The target is Immunity protein 7 of a polymorphic toxin system from Catellatospora.

Target sequence: MEEWITTAERLLTEPYAAAVTHRTDGIAEPGLHVAYLMTSQDFYDEDDHEAAESVLREYEAACGGLIAALTERWGPSERIDLGEILDSSMRGHEPTPLTAYLCNVAGGAAPLWRRGDRHVSVVVAWEDRELPVVLTLAVGRH

Starting minibinder sequence: MTEEQRERIERYPGRVAEDLLFLFDLMERHLPTMSRTGLKLVRGALRRIARFIPDPEDRRDARELIEEMYEEALARR

Computed backbone of the complex, before any changes:
């Protein structure tokens, strides 16, 4: 937990990258930092259906713990409705790099903390059934 | 959406088929105003729905269909 909070504090001051950079531990791009805090195994074995759901529940619990820790430190989060972000983008409103990332990797809602000119969110990302589940910390402009 | 594409979706489990058809129809209605970023987000949402298809062959077919429709939409915008 302390390591994850330290990562959040570092990314709040880390200069944005000039171009998209993918690393094993995250993504850096103009206006966005993403850190992968936990990464599961992949699920290309189709017999792992229940294993994948169990991993998802584990990661959602870890995400809940991080949200609680950040709430204690920074106060209550705002809520982003990712369905509303999707709907807005279909009407031609350009999402920020942060909200685009969150909407792309997760659904439902996400917490948002404003920390100066940056915002922080945390979500469990699962892009495809066969790909790893990832606990992500995202920092960018909202 | 072509009639062939609709028939492919209608073979999936009912709840998943309904969600996919709804979102594809919504995408088609908004296509004139949708940016490349918005279209990528729609593709992501469609793929997350497809995760609920239990049969792996059907799930692969759904992901291929989603990519086909994404590329078609991208070419038309």
């Amino acid at each position: 937990m302390e390591e994850w909070i330290t990562t959040a504090e570092r990314l709040l001051t880390e200069p944005y990258a000039a171009a998209v950079t993918h690393r094993t531990d995250g993504i850096a791009e103009p206006g966005l930092h993403v850190a992968y805090l936990m990464t599961s195994q992949d699920f290309y074995d189709e017999d792992d259906h229940e294993a994948a759901e169990s991993v998802l529940r584990e990661y959602e619990a870890a995400c809940g713990g991080l949200i609680a820790a950040l709430t204690e430190r920074w106060g209550p989060s705002e809520r982003i409705d990712l369905g509303e972000i999707l709907d807005s983008s279909m009407r031609g409103h350009e999402p920020t790099p942060l909200t685009a990332y969150l909407c792309n990797v997760a659904g439902g809602a996400a917490p948002l903390w404003r920390r100066g000119d940056r915002h922080v969110s945390v979500v469990v990302a699962w892009e495809d059934r066969e790909l790893p589940v990832v606990l992500t910390l995202a920092v960018g402009r909202h | 959406m072509t009639e062939e594409q609709r028939e492919r979706i209608e073979r999936y489990p009912g709840r998943v088929a309904e969600d996919l058809l709804f979102l594809f129809d919504l995408m088609e209605r908004h296509l004139p105003t949708m940016s490349r970023t918005g279209l990528k987000l729609v593709r992501g949402a469609l793929r997350r729905i497809a995760r609920f298809i239990p049969d792996p062959e059907d799930r692969r077919d759904a992901r291929e269909l989603i990519e086909e429709m994404y590329e078609e939409a991208l070419a038309r915008r």

All structures and binding effects described here are computed estimates, which only experiments could confirm.

The first mutant is L41F/R51N. Binder Leu41, in helix 3, rests against target Ala100, Cys103 and Asn104, while Arg51 in the same helix hydrogen-bonds to the target's Trp126 backbone and lies against Trp126, Asp128 and Arg129. The mutant ranks far lower than the starting design, which remains the incumbent. No reliable bound arrangement emerges, so crowding by the phenyl ring and the shorter reach of asparagine are only possible explanations.

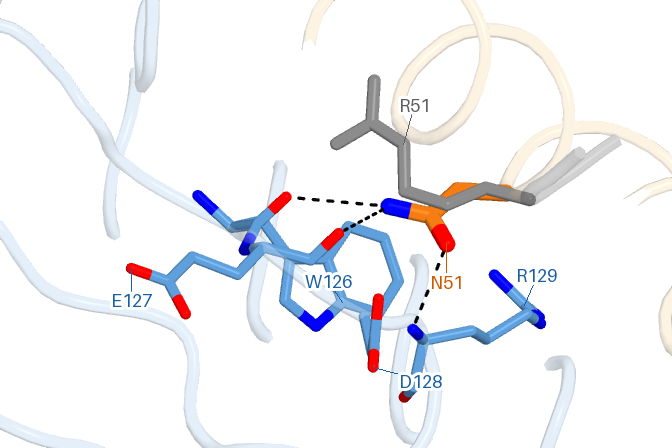
R51N beside target Trp126, Glu127, Asp128 and Arg129, with the old side chain gray, the new one orange and target residues blue. Here and below, any dashes link polar atoms that lie close in one sampled model; a bond that most other predictions lack is treated as absent in the text.

M34F/R51F replaces binder Met34, a loop residue touching target Met90, and Arg51, the partner of the target's Trp126 backbone. This pair is predicted to weaken binding greatly. Phe34 meets target Ser89 and Met90, and Phe51 lies along Trp126 through Arg129, its backbone bonding to Arg129. The Trp126 hydrogen bond is gone, as are those from binder Thr33 and Thr37, suggesting that aromatic packing is a poor trade for these polar links.

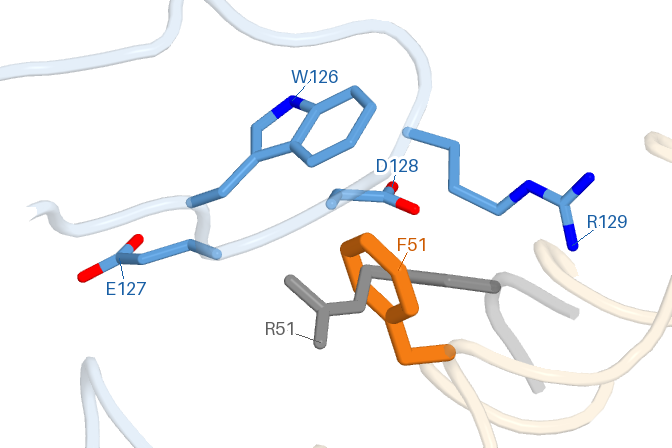
R51F with target Trp126, Glu127, Asp128 and Arg129.

In L26Y/L41W, aromatics replace two binder leucines: Leu26 in helix 2, against target Met90, and Leu41, against target Ala100, Cys103 and Asn104. The mutant ranks far below the incumbent. Its placement on the target is uncertain. Tryptophan may be too bulky for position 41, although the tyrosine could also contribute.

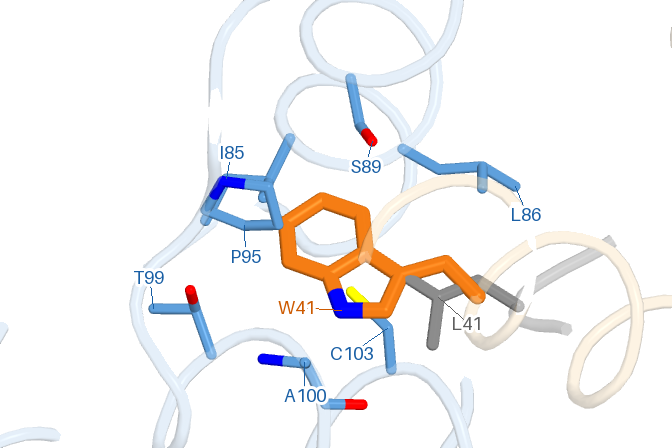
L41W among target residues including Pro95, Ala100 and Cys103.

M27Y/R51K changes binder Met27, which grazes target Met90 from helix 2, and keeps a positive charge where Arg51 meets the target's Trp126 loop. It is predicted to impair binding. Lys51 preserves arginine's contacts, while Tyr27 finds no lasting partner. Binder Phe52 and Arg63 gain contacts, but Ser35 loses its hydrogen bond to target Glu94 and Arg59 its salt bridge to target Glu130. Those more distant losses may outweigh the gains.

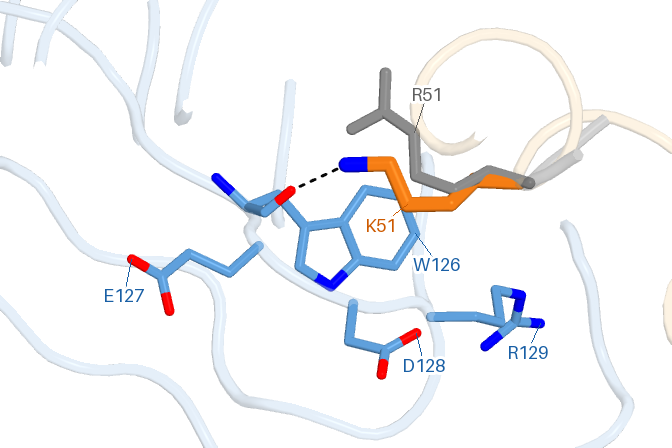
R51K alongside target Trp126 through Arg129.

M27A/K40Y alters two binder residues at the fringe of the interface: Met27, near target Met90, and Lys40 in helix 3, which only brushes target Asn104. The mutant ranks higher and becomes the incumbent. Tyr40 now packs against Asn104, while Ala27 remains marginal. A flat ring covering the target's amide is a plausible gain, but alanine also favors helices, and the two effects cannot be separated.

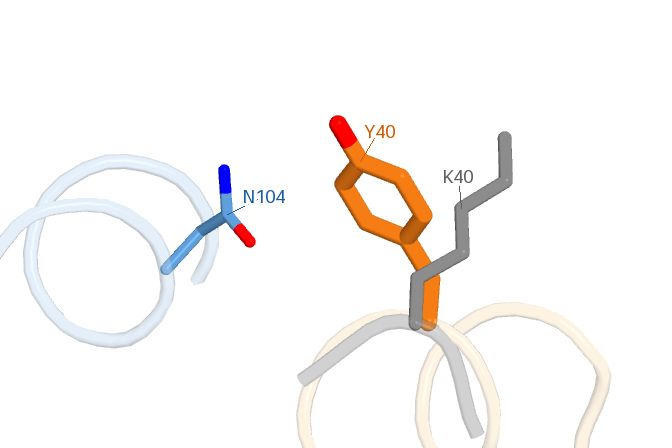
K40Y next to target Asn104.

Next comes G14P/L26K, both in binder helix 2, where Gly14 has no persistent target contact and Leu26 leans on target Met90. The pair is predicted to strengthen binding, and both swaps join M27A/K40Y in the incumbent. Lys26 keeps the Met90 contact and adds a salt bridge to target Asp87, while binder Thr37 gains packing against target Glu94. Lysine probably suits this spot because its hydrocarbon stem can cover methionine while its charged tip reaches the acid. Pro14 stays off the interface, so any contribution from it would likely be indirect.

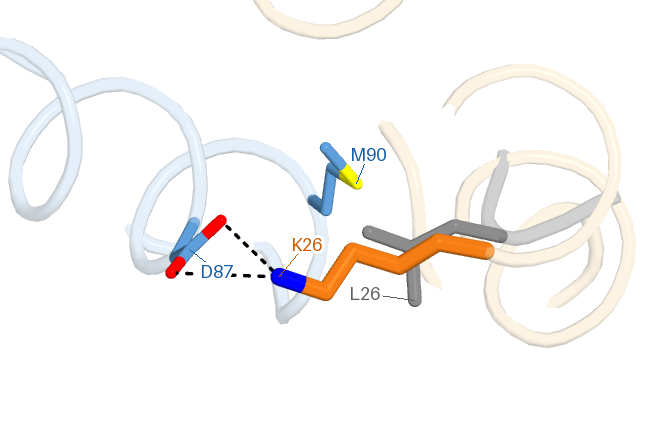
L26K with target Asp87 and Met90.

L41M/P56K exchanges binder Leu41, on target Ala100, Cys103 and Asn104, and Pro56, a helix 4 residue with no regular partner. This mutant ranks lower than the incumbent. Met41 spreads onto target Ile85, Leu86, Ser89 and Pro95 but leaves Asn104, and Lys56 hydrogen-bonds to the target's Tyr44 backbone. Binder Thr37 stops packing against Glu94. Flexible methionine may touch more surface yet fit less well, though removing the proline could also matter.

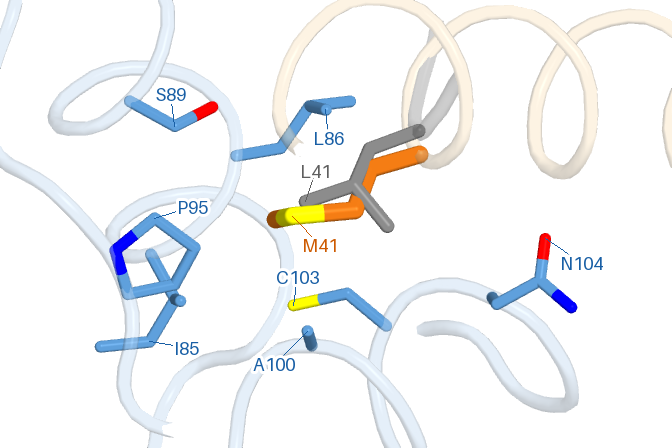
L41M amid target Ile85, Leu86, Ser89, Pro95, Ala100, Cys103 and Asn104.

H30N/T33K acts on binder helix 2, where His30 touches target Met90 and Thr33 hydrogen-bonds to that residue's backbone. Predicted binding is essentially unchanged, and the incumbent stays. Asn30 still touches Met90, while Lys33 gives up the hydrogen bond and lies against target Arg91. The new contact may roughly repay the lost one.

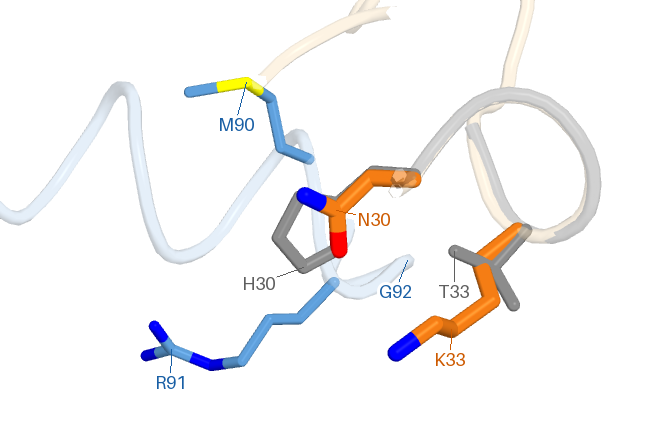
H30N and T33K near target Met90, Arg91 and Gly92.

T33K/G44N again replaces binder Thr33, bonded to the target's Met90 backbone, along with Gly44 in helix 3, which skims target Asn104. The combination is predicted to weaken binding. Lys33 lies against target Arg91 as before, and Asn44 hydrogen-bonds to Asn104, but binder Leu41 loses target Ala100 and Arg51 loses target Asp128. Since T33K was tolerated alongside H30N, suspicion falls on Asn44, whose added side chain may nudge helix 3 out of place.

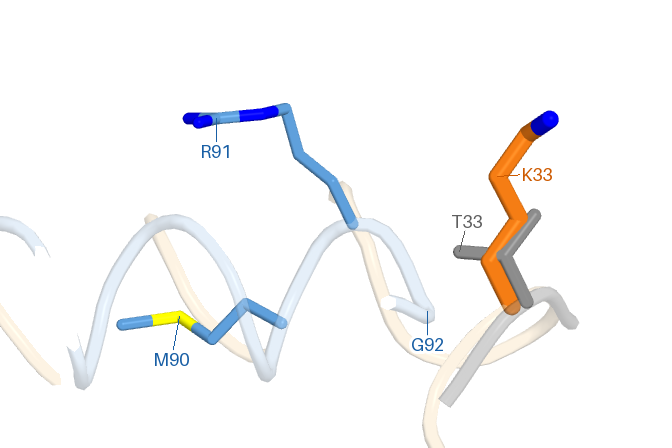
T33K beside target Met90, Arg91 and Gly92.

H30N/E71Q pairs a swap at binder His30, on target Met90, with one at Glu71 in helix 4, which lacks a stable target contact. The mutant ranks about level with the incumbent and is not carried forward. Asn30 maintains the Met90 contact, Gln71 remains unengaged, and binder Thr33 picks up target Arg91. The histidine ring appears dispensable here.

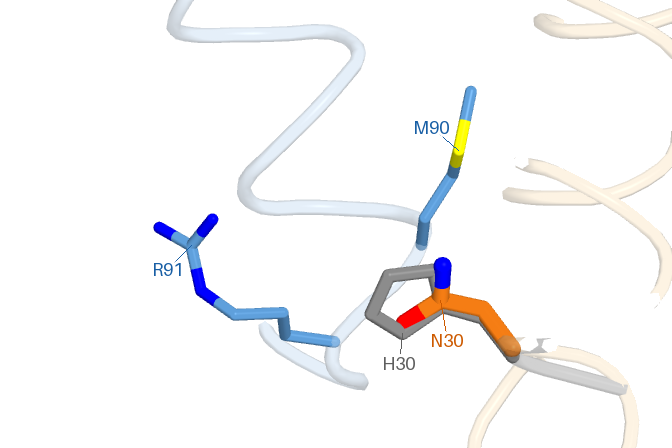
H30N with target Met90 and Arg91.

H30N/L41M revisits binder His30, against target Met90, and Leu41, against target Ala100, Cys103 and Asn104. Together the swaps are predicted to impair binding severely. Asn30 holds its contact, while Met41 reaches target Leu86, Ser89 and Pro95 and again abandons Asn104. Binder Thr37 once more loses its packing on Glu94. Because H30N appeared in two neutral mutants, methionine is the likelier cause, perhaps because it seats helix 3 differently from branched leucine.

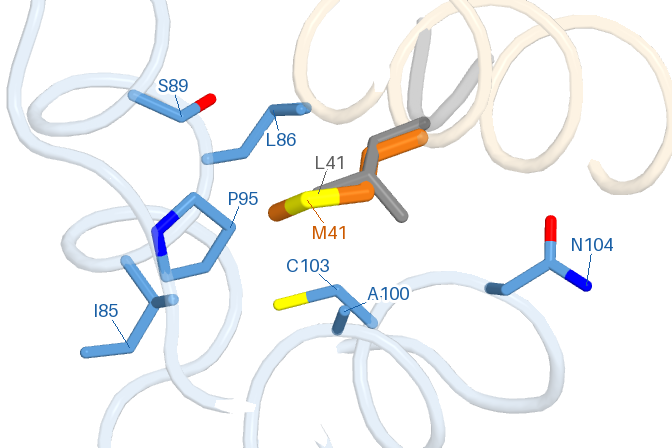
L41M with target residues including Leu86, Ser89, Pro95 and Asn104.

In T37D/R63H, both binder positions face target acids. Thr37 in helix 3 hydrogen-bonds to Glu94 and nestles against it and Pro95, while Arg63 in helix 4 forms a salt bridge with Glu130. The mutant ranks much lower. Asp37 retains Pro95 but puts a negative charge beside Glu94, and His63 scarcely reaches target Asp128 and Glu130. Repulsion at one site and a lost salt bridge at the other probably both contribute.

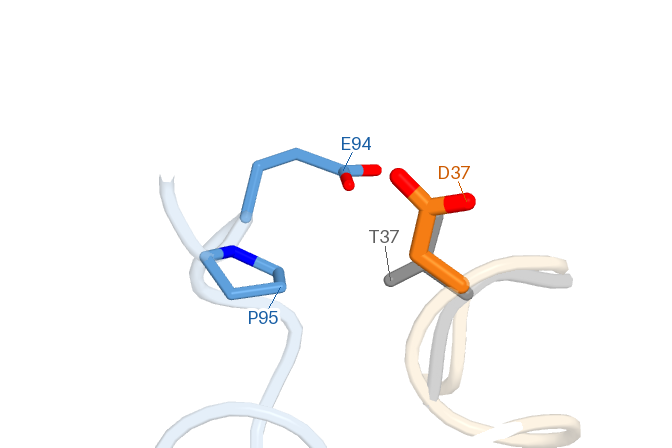
T37D next to target Glu94 and Pro95.

K26F/T37K replaces binder Lys26, which engages target Asp87 and Met90, and Thr37, which engages target Glu94 and Pro95. A large weakening of binding is predicted. The model gives no dependable complex from which to read contacts. Phenylalanine cannot form the Asp87 salt bridge, and lysine may be too long for threonine's place despite a charge that complements Glu94.

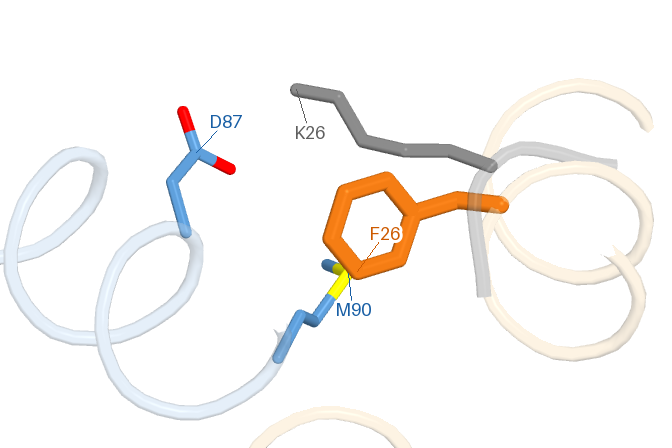
K26F, overlaid on the earlier design's pose, with target Asp87 and Met90.

H30Q/R48P changes binder His30, on target Met90, and Arg48 in helix 3, which hydrogen-bonds to the backbone of target Cys103, Asn104 and Ala106 and rests on Ala106. It ranks far lower than the incumbent. No trustworthy binding geometry is found. Proline is the stronger suspect, since it cannot donate those hydrogen bonds and tends to disrupt a helix from within.

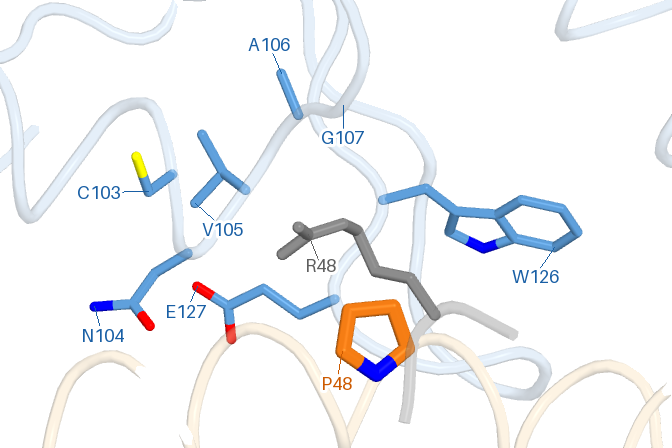
R48P near target Cys103 through Gly107, Trp126 and Glu127.

R48I/R59W removes two binder arginines: Arg48, with its bonds to the target backbone, and Arg59 in helix 4, which pairs with target Glu130 while lying against the like-charged Arg129. The swaps are predicted to impair binding. Ile48 keeps only the Ala106 packing, and Trp59 covers Arg129 and Glu130 without a salt bridge. New backbone hydrogen bonds from binder Arg51 and Ile53 to Arg129, and relief of the charge repulsion, apparently fail to offset the losses.

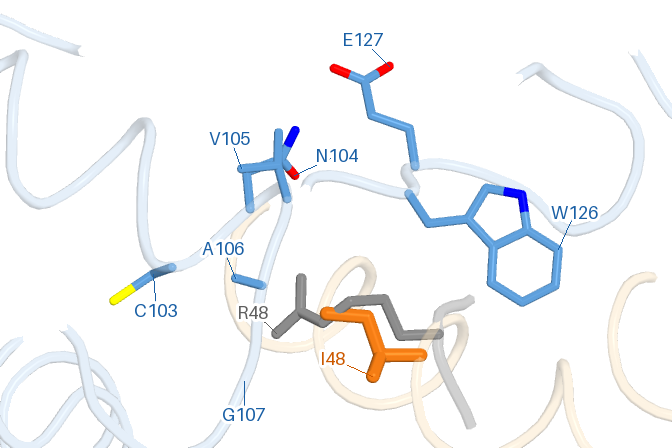
R48I with target residues including Cys103, Asn104 and Ala106.

Y40W/L41Y enlarges neighbors in binder helix 3: Tyr40, on target Asn104, and Leu41, on target Ala100, Cys103 and Asn104. The result ranks far below the incumbent. Trp40 hydrogen-bonds to Asn104, and Tyr41 trades Cys103 for target Pro95. Binder Thr37 loses its Glu94 hydrogen bond and Pro95 contact, and Arg59 its bridge to target Glu130. The extra bulk may shift the binder enough to disturb both ends of the interface.

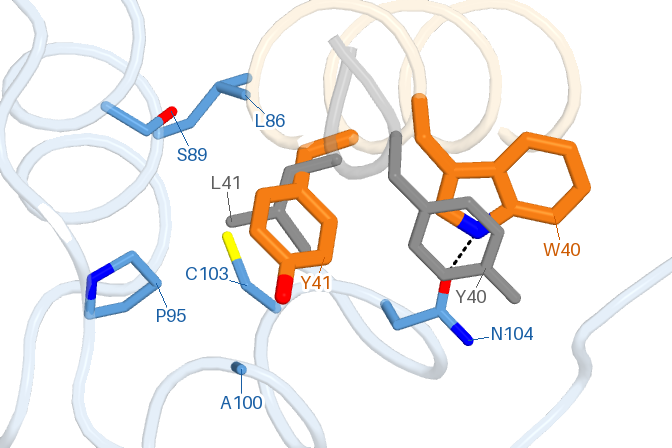
Y40W and L41Y among target residues including Pro95, Ala100, Cys103 and Asn104.

R48W/R63I puts hydrophobic side chains in place of binder Arg48, bonded to the target's Cys103, Asn104 and Ala106 backbone, and Arg63, paired with target Glu130. Binding is predicted to weaken sharply. Trp48 lies on target Ala106 and Gly107 without those hydrogen bonds, Ile63 has no consistent partner, and binder Arg59 also loses its Glu130 salt bridge. Scattered new contacts elsewhere seem unable to replace this polar network.

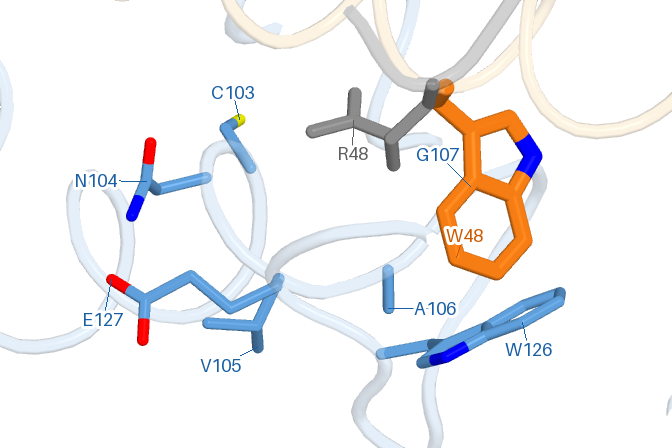
R48W beside target Cys103 through Gly107, Trp126 and Glu127.

The best design overall carries G14P/L26K/M27A/K40Y and ranks higher than the start, with a confidently predicted interface.

Final sequence: MTEEQRERIERYPPRVAEDLLFLFDKAERHLPTMSRTGLYLVRGALRRIARFIPDPEDRRDARELIEEMYEEALARR

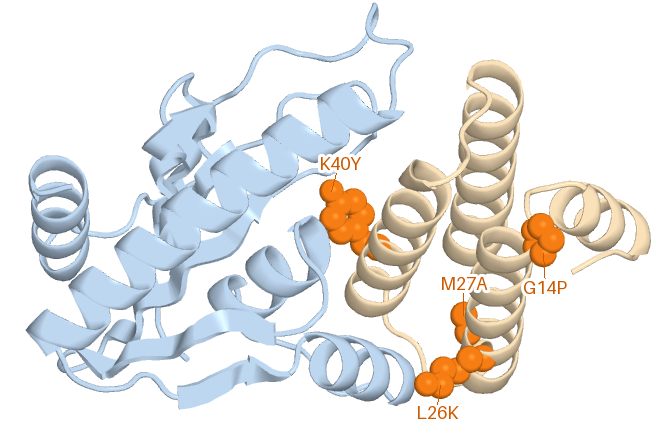
The final complex, with the target pale blue, the binder pale orange and side chains that differ from the start as orange spheres.

The predictions favor a binder whose helix 3 fits closely against the target around Cys103 and Asn104. Leucine is preferred at binder position 41, where every mutant carrying methionine or an aromatic ranks lower, although each includes a second swap. Tyrosine at 40 appears to suit target Asn104, and position 44 is probably best left as glycine. Binder Arg48 and Arg51 supply long hydrogen-bond donors for the target backbone, while Arg47 pairs with target Asp128, and Arg59 and Arg63 with target Glu130.

On the other side, the favored design surrounds target Met90 with binder Lys26, His30, Met34 and Val42, with Lys26 also reaching target Asp87. The small hydroxyl side chains of binder Ser35 and Thr37 serve target Glu94, and binder positions 30 and 33 show some tolerance for other polar residues. The predictions argue against extra bulk at 41, a charge at 37, proline at 48, and exchanging the interface arginines for hydrophobic or shorter side chains, even when the replacement touches more of the target.